# Designing an antibody Fv against GrpE

The target, GrpE protein from Hyphomicrobiales: MKDKKDKQKEPEVHEDIESLTEDSTLVNESDLEDGGSMNESTKDQPDLTEMLEEANDRILRMAAEMENYRKRSLKEKEDAIKYSTTKFARDIVTVADDLERALDSIKDINLDNNETTKTLSEGVQLTMRSLTQILERNGIERFDPTGEKFDPTLHEAMFEVPDTEKENGIVVHLVEPGYRINERILRPARVGVSKSNK

The starting binder, with heavy and light variable domains: VH: EVQLQQSGTVLARPGTSVKMSCKASGYTFTSYLMHWVKQRPGQGLEWIGSIFPKEDATNYKQKFKGKAKLTAVTSASTAYMEVNSLTNEDSAVYYCTRQDSSNTLEYWGQGTLVTVSA VL: DIQMTQTTSSLSASLGDRVTIGCRASQDIKYYVNWYQQKPDGAVRLLIYYADNLESGVPSRFSGSGSGTHFSLTISNLEQEDIGTYFCHQNRNLSSTFGSGTKLEIK

A model of the two together, with the target as the first chain:
């Protein structure tokens, strides 16, 4: 079978590899001549020094291939985890959107006339607060850029609002809040922006 | 349940205008963008524009600016589209559709067929 | 305006086949692609959002993939009810664009 090679030259990792593979330092000049040739001093006699160098070269190439494989495997694992977490987080923040819209639909209702509706509204508010806290513990943070200048790296314009008192490109309405996950954009804030009526 | 009920088929002459309606139910009309989409016979979907009823804010595809006008009556939860100066190129089915949280057009009306002929 | 290109206008396949429909955006739109099915009667249904998220109630034989400028919709194990026209769609920053559509027919 094969290859062999094996008789390595002194492998040296600082300490332990050295101790594993080279047990003694031998200097031997007299055996050179004997026929280290195994009977025949011909061109076909294997050169042990050259075989050792070839074996070491193969080891180095294998180590490089293993390191490349390790780096690729680590990156693939990191990408899979990142993708799965981000995808779930994008879906779950839509529940927060729905809760906010539910609370908005109640704004125009006189809660003093309906104790059941008032109690339900308070329950929805507590649920929203709890969801927000859970999101924050998991690195997911809401942002509302209303009043800020439109930033295309963080915001997405859905419509323009004529507003003669504001310069162009100010966020004047929030359609959906933006979210970050661990300082990365999970989704942009979806907004209405001002448009000067000149 | 969300429903978008559109007005009935219209037969119109060239050069006139048509105004069609989209009555929304099952959700808070003012909280969502309403889009309008054109489809000519045997052809694909073409976006016309959108309206945000709470702000009465509109956005149009350039070729429809001045051609289509989007309005909304929030007390009736109804969006309207008026198409003016009708030509044969305006013969199409027109859909209203509501945008949801994922920038998707999840709910569609049944369509209004407009036929323009001399 | 961002153009959405579906180069295949019609596609014929057999029941049980695996079908892939492509879509290309004229500029990088990340994962912001939706896919719709229009039935022969005109009804439109959302299938996929954010390039690869399956909408609730859509059969799992539908899947989406891609990012940036190249996207695809795949139907595994094609069924008779899958007849219709399929559109890719982008809807960002005051712009909404549909692909021209790919009509799917069963042999």

The site combines a helical stretch of the target, from Y83 to S105, with strands and loops around E156 to V161, H173 to E176 and R187 to R190. Binder residues are labelled heavy or light and numbered sequentially along each chain; all others belong to the target.

Every structure and binding effect here, however plausible, is a prediction and has not been measured. Each trial modifies the current lead, the best design so far, and is compared with it.

## Contacts across the helix and strands

Trial 1. Heavy Y32 rests on R101, heavy L33 on M158, and heavy N103 hydrogen-bonds to E156 and R190. With heavy Y32M, L33I and N103G, is the modelled complex more or less stable?

Result: Much less stable, with no reliable pose. Glycine cannot make asparagine's side-chain hydrogen bonds, though any of the changes could be responsible.

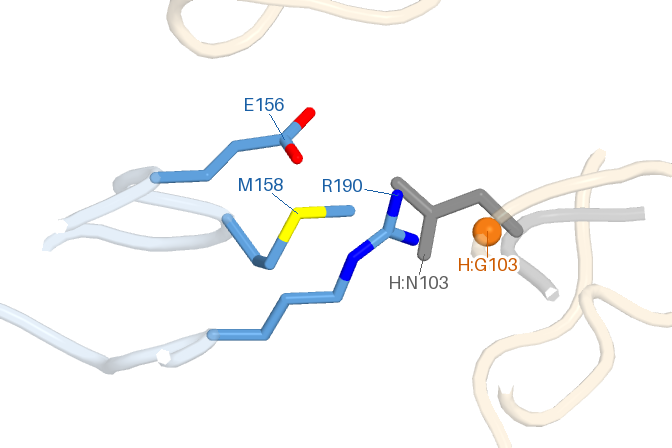
Heavy N103G near target E156, M158 and R190, with the old side chain gray, the new one orange and the target blue. Here and below, any dashes link polar atoms that lie close in one sampled model; the discussion ignores those that don't recur across predictions.

Trial 2. Heavy A57 touches F159, light Y31 bonds to R90 and the L186 backbone, and light D52 bonds to Y83. Would heavy A57P with light Y31W and D52E be expected to hold the target more firmly?

Result: No, about as firmly, so the lead stays. Both light positions lose their steady contacts, as does some packing on H173. Proline keeps F159, and heavy L33 and N59 join it there, perhaps compensating.

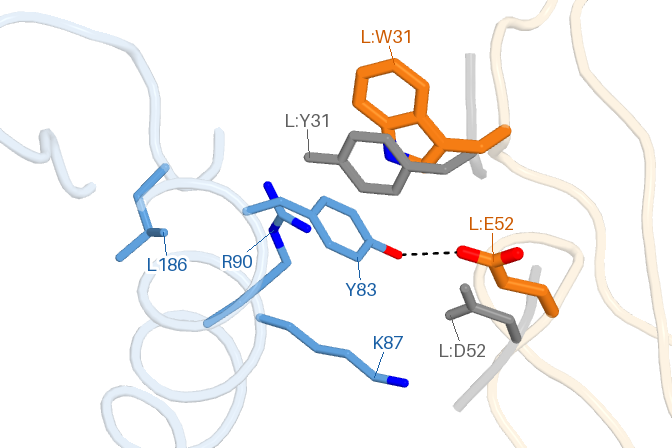
Light Y31W and D52E near target Y83, K87, R90 and L186.

Trial 3. Heavy S31 lies against R101, and heavy F52 against F159 and H173. Are heavy S31A and F52E predicted to disrupt association?

Result: Yes, severely. Alanine leaves R101, and glutamate keeps only F159, while heavy K54 and E55 stop packing on H173. A charge probably suits this aromatic patch poorly.

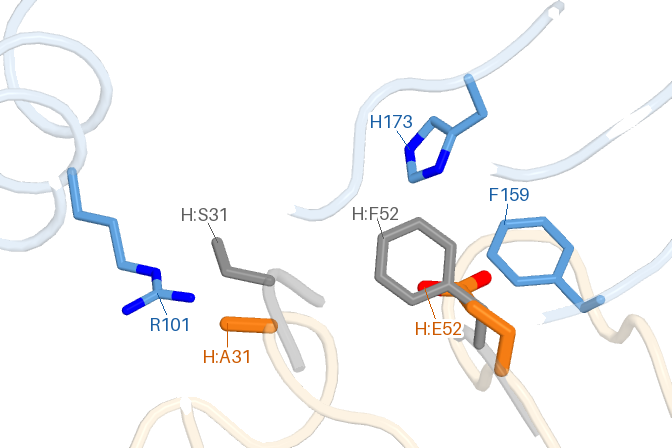
Heavy F52E and S31A near target R101, F159 and H173.

Trial 4. Heavy S31 meets R101, heavy S50 grazes M158, and light N53 rests on K87. Does the variant with heavy S31T, heavy S50Y and light N53K lose predicted affinity?

Result: Yes, a great deal, and its placement is uncertain. Lysine may repel K87, or tyrosine may crowd M158.

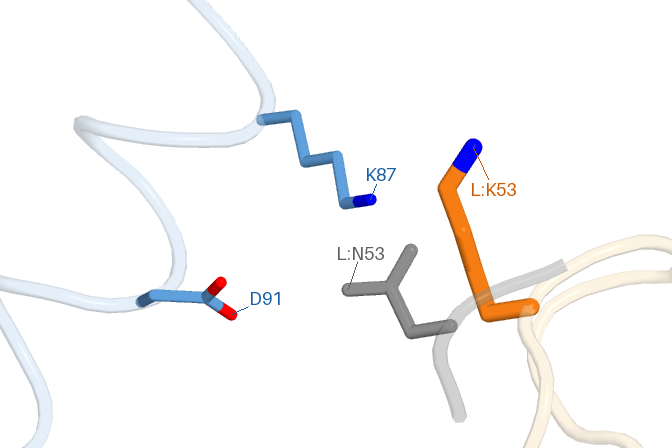
Light N53K near target K87 and D91.

Trial 5. Heavy K54 lies on H173, while light Y32 brushes P188 and R190. Are heavy K54V and light Y32F predicted to strengthen or weaken binding?

Result: To weaken it greatly, leaving no dependable pose. A charge and a hydroxyl are removed, but the modest original contacts do not explain so large a loss.

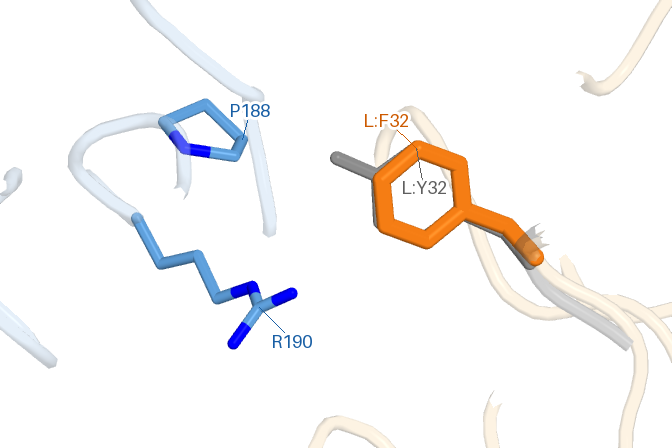
Light Y32F, overlaid on the lead's pose, near target P188 and R190.

## The heavy CDR3 loop and its surroundings

Trial 6. Heavy Q99 only just reaches M158, and heavy D100 only just reaches E176. Is the heavy Q99G and D100T variant expected to bind worse?

Result: Yes, far worse, with no settled arrangement. Having so little target contact, these residues may instead support the loop's shape.

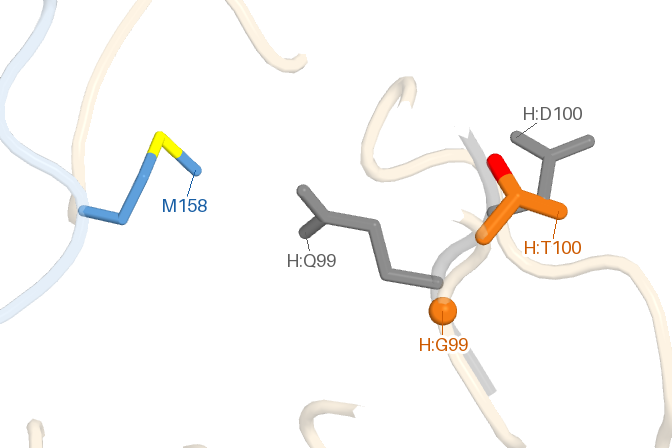
Heavy D100T and Q99G near target M158.

Trial 7. Heavy L33 touches M158. Heavy S101 sits against T94, hydrogen-bonds to R101 and E176, and binds R190 through its backbone. Do heavy L33D and S101T make the modelled complex more or less stable?

Result: Much less stable, and no trustworthy pose emerges. Aspartate puts a charge beside greasy methionine, and threonine's extra methyl may crowd the serine's site.

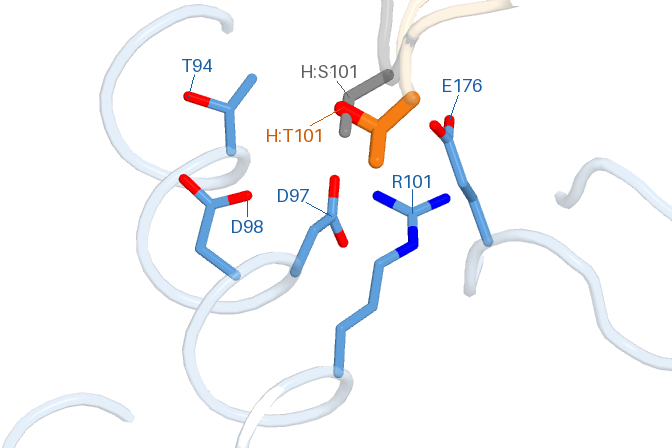
Heavy S101T, overlaid on the lead's pose, near target T94, D97, D98, R101 and E176.

Trial 8. Heavy L33 meets M158, light Y49 bonds to D91, and light N53 meets K87. Would heavy L33Y with light Y49H and N53V give a firmer predicted hold?

Result: No, a far weaker one, without a reliable placement. Isoleucine, aspartate and tyrosine at heavy 33 have now all accompanied large losses. Leucine's shape may matter, although it never changes alone.

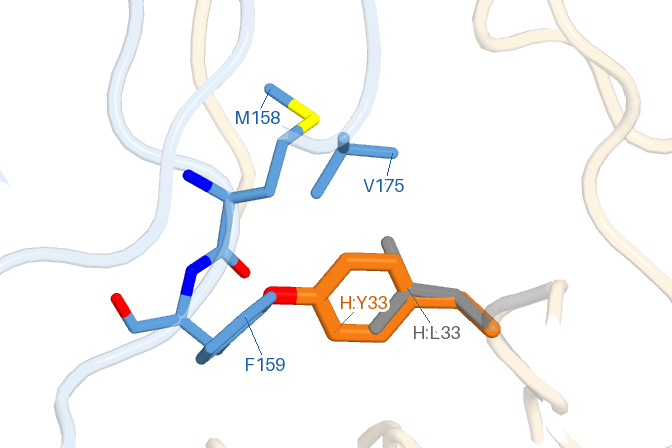
Heavy L33Y, overlaid on the lead's pose, near target M158, F159 and V175.

Trial 9. Heavy F52 covers F159 and H173. Light L94 lies along A157 to E160, pairing backbones with A157, while light S95 has no lasting contact. Are heavy F52Y, light L94I and light S95P predicted to disrupt association?

Result: Yes, severely. Tyrosine adds V175, but isoleucine keeps only M158, and proline still makes no steady contact. Light 93 and 94 both lose their bonds to A157, and heavy N103 its bond to R190. A branched residue followed by rigid proline plausibly distorts the light loop.

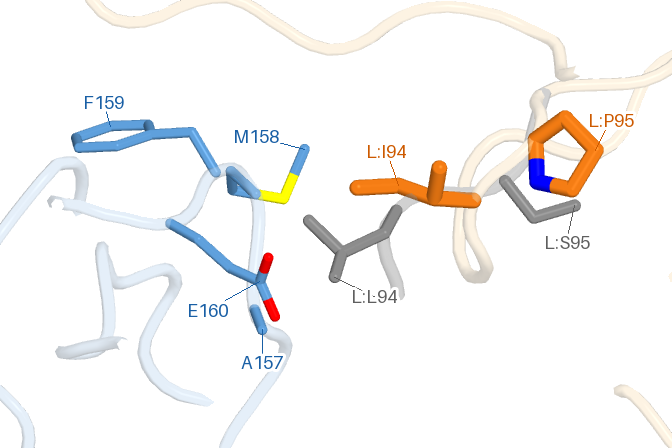
Light L94I and S95P near target A157, M158, F159 and E160.

Trial 10. Heavy S101 links T94, R101, E176 and R190, while light Y31 engages R90 and L186. Does the heavy S101G and light Y31W variant lose predicted affinity?

Result: Yes, it loses affinity. Glycine retains only the backbone bond to R190, and tryptophan rests on R90 without hydrogen bonding. Since trial 2 tolerates light Y31W, the missing serine hydroxyl is the likelier cause.

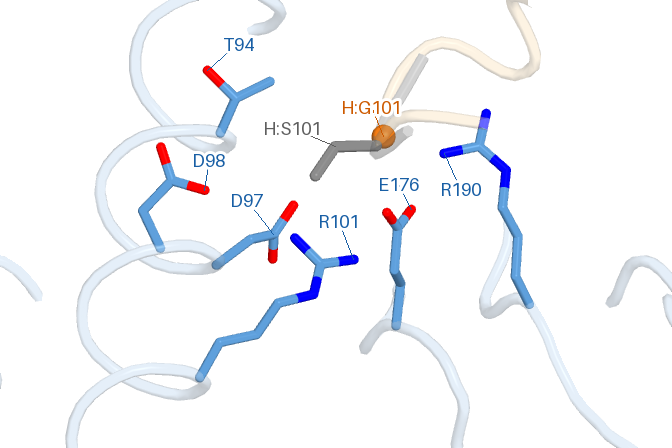
Heavy S101G near target T94, D97, D98, R101, E176 and R190.

Trial 11. Heavy S31 rests on R101, and heavy S102 skims R190. Are heavy S31D and S102V predicted to strengthen or weaken binding?

Result: To weaken it sharply, with the pose unresolved. Aspartate might pair with R101, but that helix also carries acidic residues, and valine may be too bulky for its loop.

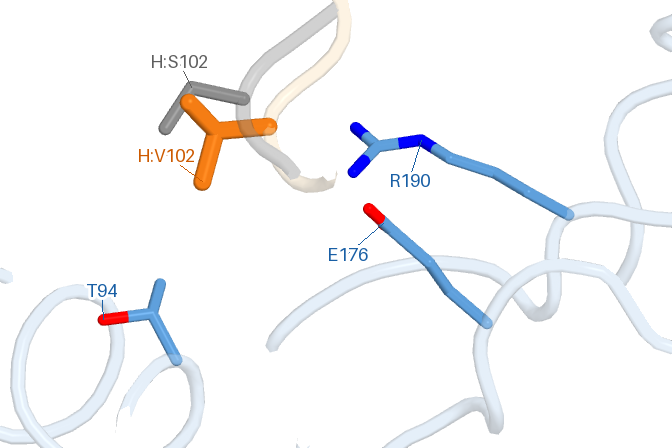
Heavy S102V, overlaid on the lead's pose, near target T94, E176 and R190.

Trial 12. Heavy N103 bridges E156 and R190, and light D52 bonds to Y83. Is the heavy N103E and light D52L variant expected to bind worse?

Result: Yes, far worse, with no credible placement. A neutral amide can bond to both an acid and a base, whereas glutamate probably repels E156. Leucine also cannot hydrogen-bond to Y83.

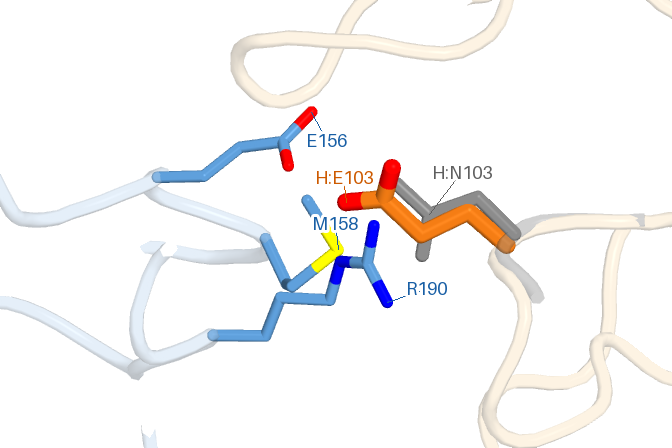
Heavy N103E, overlaid on the lead's pose, near target E156, M158 and R190.

Trial 13. Heavy T28 grazes S105, and heavy S101 bonds to R101, E176 and R190. With heavy T28S and S101L, is the modelled complex more or less stable?

Result: Much less stable, and the binder cannot be placed with confidence. Leucine likely fits badly among charged partners, bringing bulk and no hydroxyl.

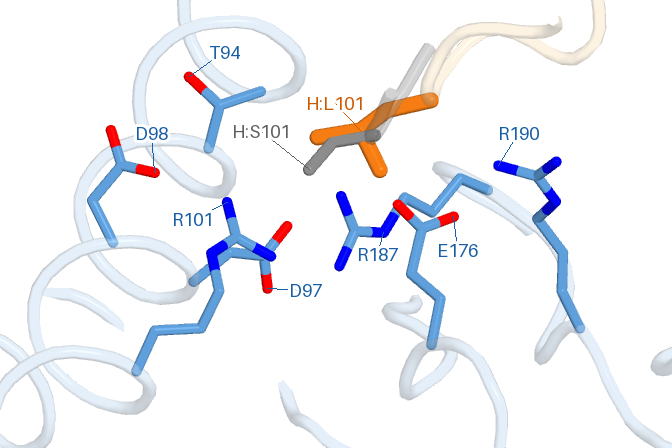
Heavy S101L near target T94, D97, D98, R101, E176, R187 and R190.

## The F159 patch and the charged helix

Trial 14. Heavy F52 covers F159 and H173, light N53 touches K87, and light L94 follows A157 to E160. Would heavy F52Y with light N53S and L94M be expected to hold the target more firmly?

Result: Yes, more firmly, and this becomes the current lead. Tyrosine adds V175 and a hydrogen bond to H173, while serine hardly reaches K87. Methionine preserves leucine's packing and backbone bond. The tyrosine may help, but it is not isolated; its presence here points to the light changes as the trouble in trial 9.

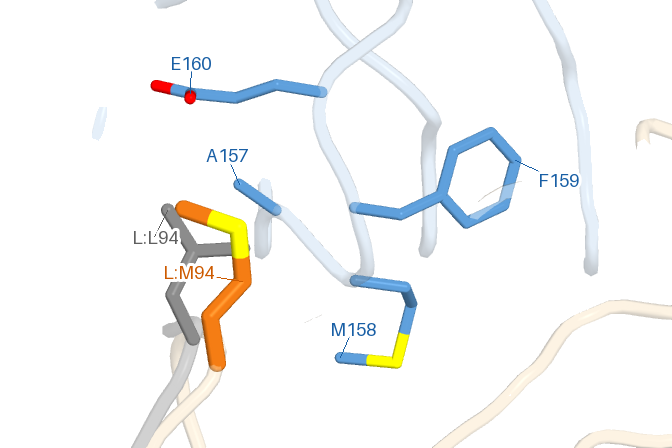
Light L94M near target A157, M158, F159 and E160.

Trial 15. Heavy D100 brushes E176, heavy S102 brushes T94 and R190, and light Y49 packs and bonds with D91. Are heavy D100E, heavy S102A and light Y49H predicted to disrupt association?

Result: No, association is about unchanged, and the lead stays. Glutamate remains marginal, alanine makes no steady contact, and histidine keeps the D91 bond. Retaining an acid, a small residue and a hydrogen-bonding ring probably preserves what matters.

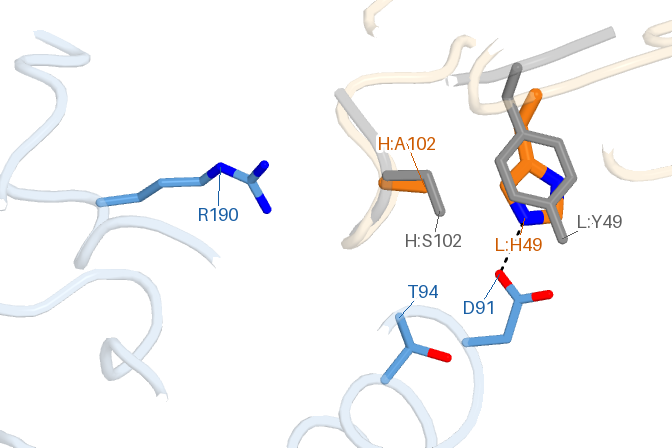
Light Y49H and heavy S102A near target D91, T94 and R190.

Trial 16. Heavy E55 lies on F159 and H173, bonding to the latter, and light Y31 engages R90 and L186. Does the heavy E55I and light Y31D variant lose predicted affinity?

Result: No, it gains affinity and becomes the current lead. Isoleucine packs on both rings, and aspartate forms a salt bridge with R90. Either match could outweigh the losses, which include the hydrogen bonds to H173 and L186, heavy L33's contact with M158 and light D52's salt bridge with K87.

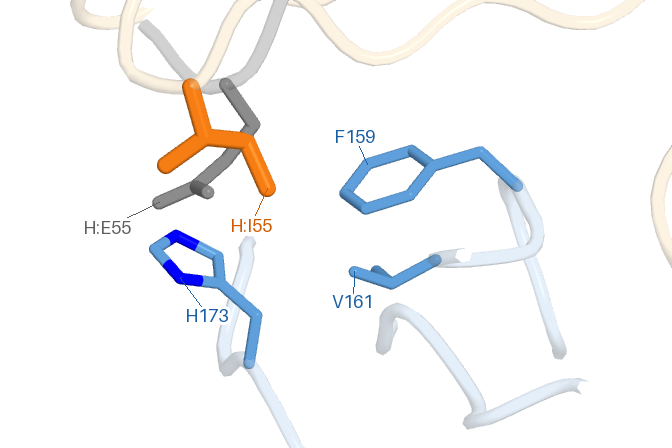
Heavy E55I near target F159, V161 and H173.

Trial 17. Heavy S101 now bonds to D97 as well as R101, E176 and R190. Light Y50 rests on R90, and light N91 grazes E156. Are heavy S101T, light Y50L and light N91D predicted to strengthen or weaken binding?

Result: To weaken it, so the lead stays. Threonine loses the serine's hydrogen bonds, leucine scarcely reaches R90, and aspartate remains at the fringe of like-charged E156. Heavy K54 also loses a salt bridge with D104. Threonine's hydroxyl seems insufficient without serine's compact fit.

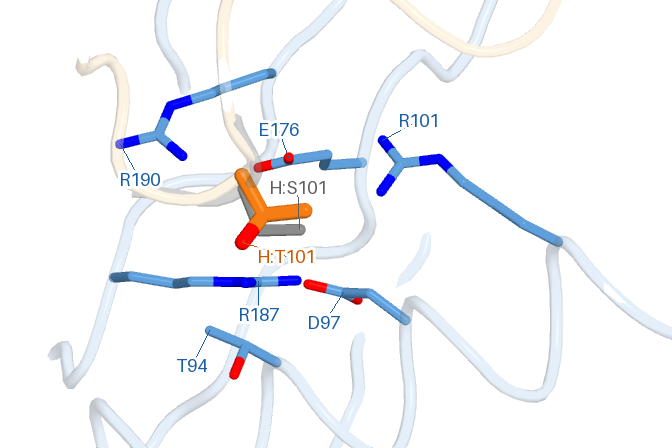
Heavy S101T near target T94, D97, R101, E176, R187 and R190.

## What this target wants

The best design comes from trial 16 and carries heavy F52Y and E55I with light Y31D, N53S and L94M: VH: EVQLQQSGTVLARPGTSVKMSCKASGYTFTSYLMHWVKQRPGQGLEWIGSIYPKIDATNYKQKFKGKAKLTAVTSASTAYMEVNSLTNEDSAVYYCTRQDSSNTLEYWGQGTLVTVSA VL: DIQMTQTTSSLSASLGDRVTIGCRASQDIKDYVNWYQQKPDGAVRLLIYYADSLESGVPSRFSGSGSGTHFSLTISNLEQEDIGTYFCHQNRNMSSTFGSGTKLEIK

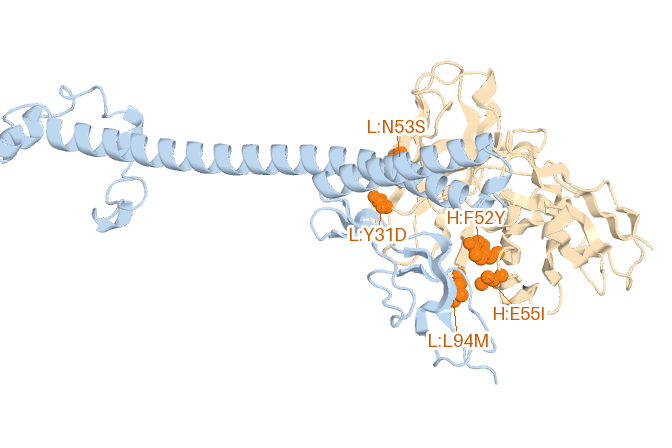
The final complex, with the target pale blue, the binder pale orange and changed side chains as orange spheres.

The predictions favor small polar residues among the target's mixed charges: serine at heavy 101 for D97, R101, E176 and R190, and asparagine at heavy 103 between E156 and R190. Around F159, H173 and V175 they favor aromatic and hydrophobic packing, supplied by heavy Y52, I55 and L33. Light 94 suits leucine or methionine, with its backbone paired to A157.

Along the helix, the favored design offers R90 an acid at light 31 and a ring at light 50, gives D91 a hydrogen-bond donor at light 49, and keeps heavy S31 and Y32 against R101.

Because changes always come in groups, individual preferences remain inferences. The predictions argue against replacing heavy S101, N103, L33 or S31, putting an acid at heavy 52, or combining isoleucine and proline at light 94 and 95. Even positions with little target contact, such as heavy 99, 100 and 102, appear to call for conservative changes.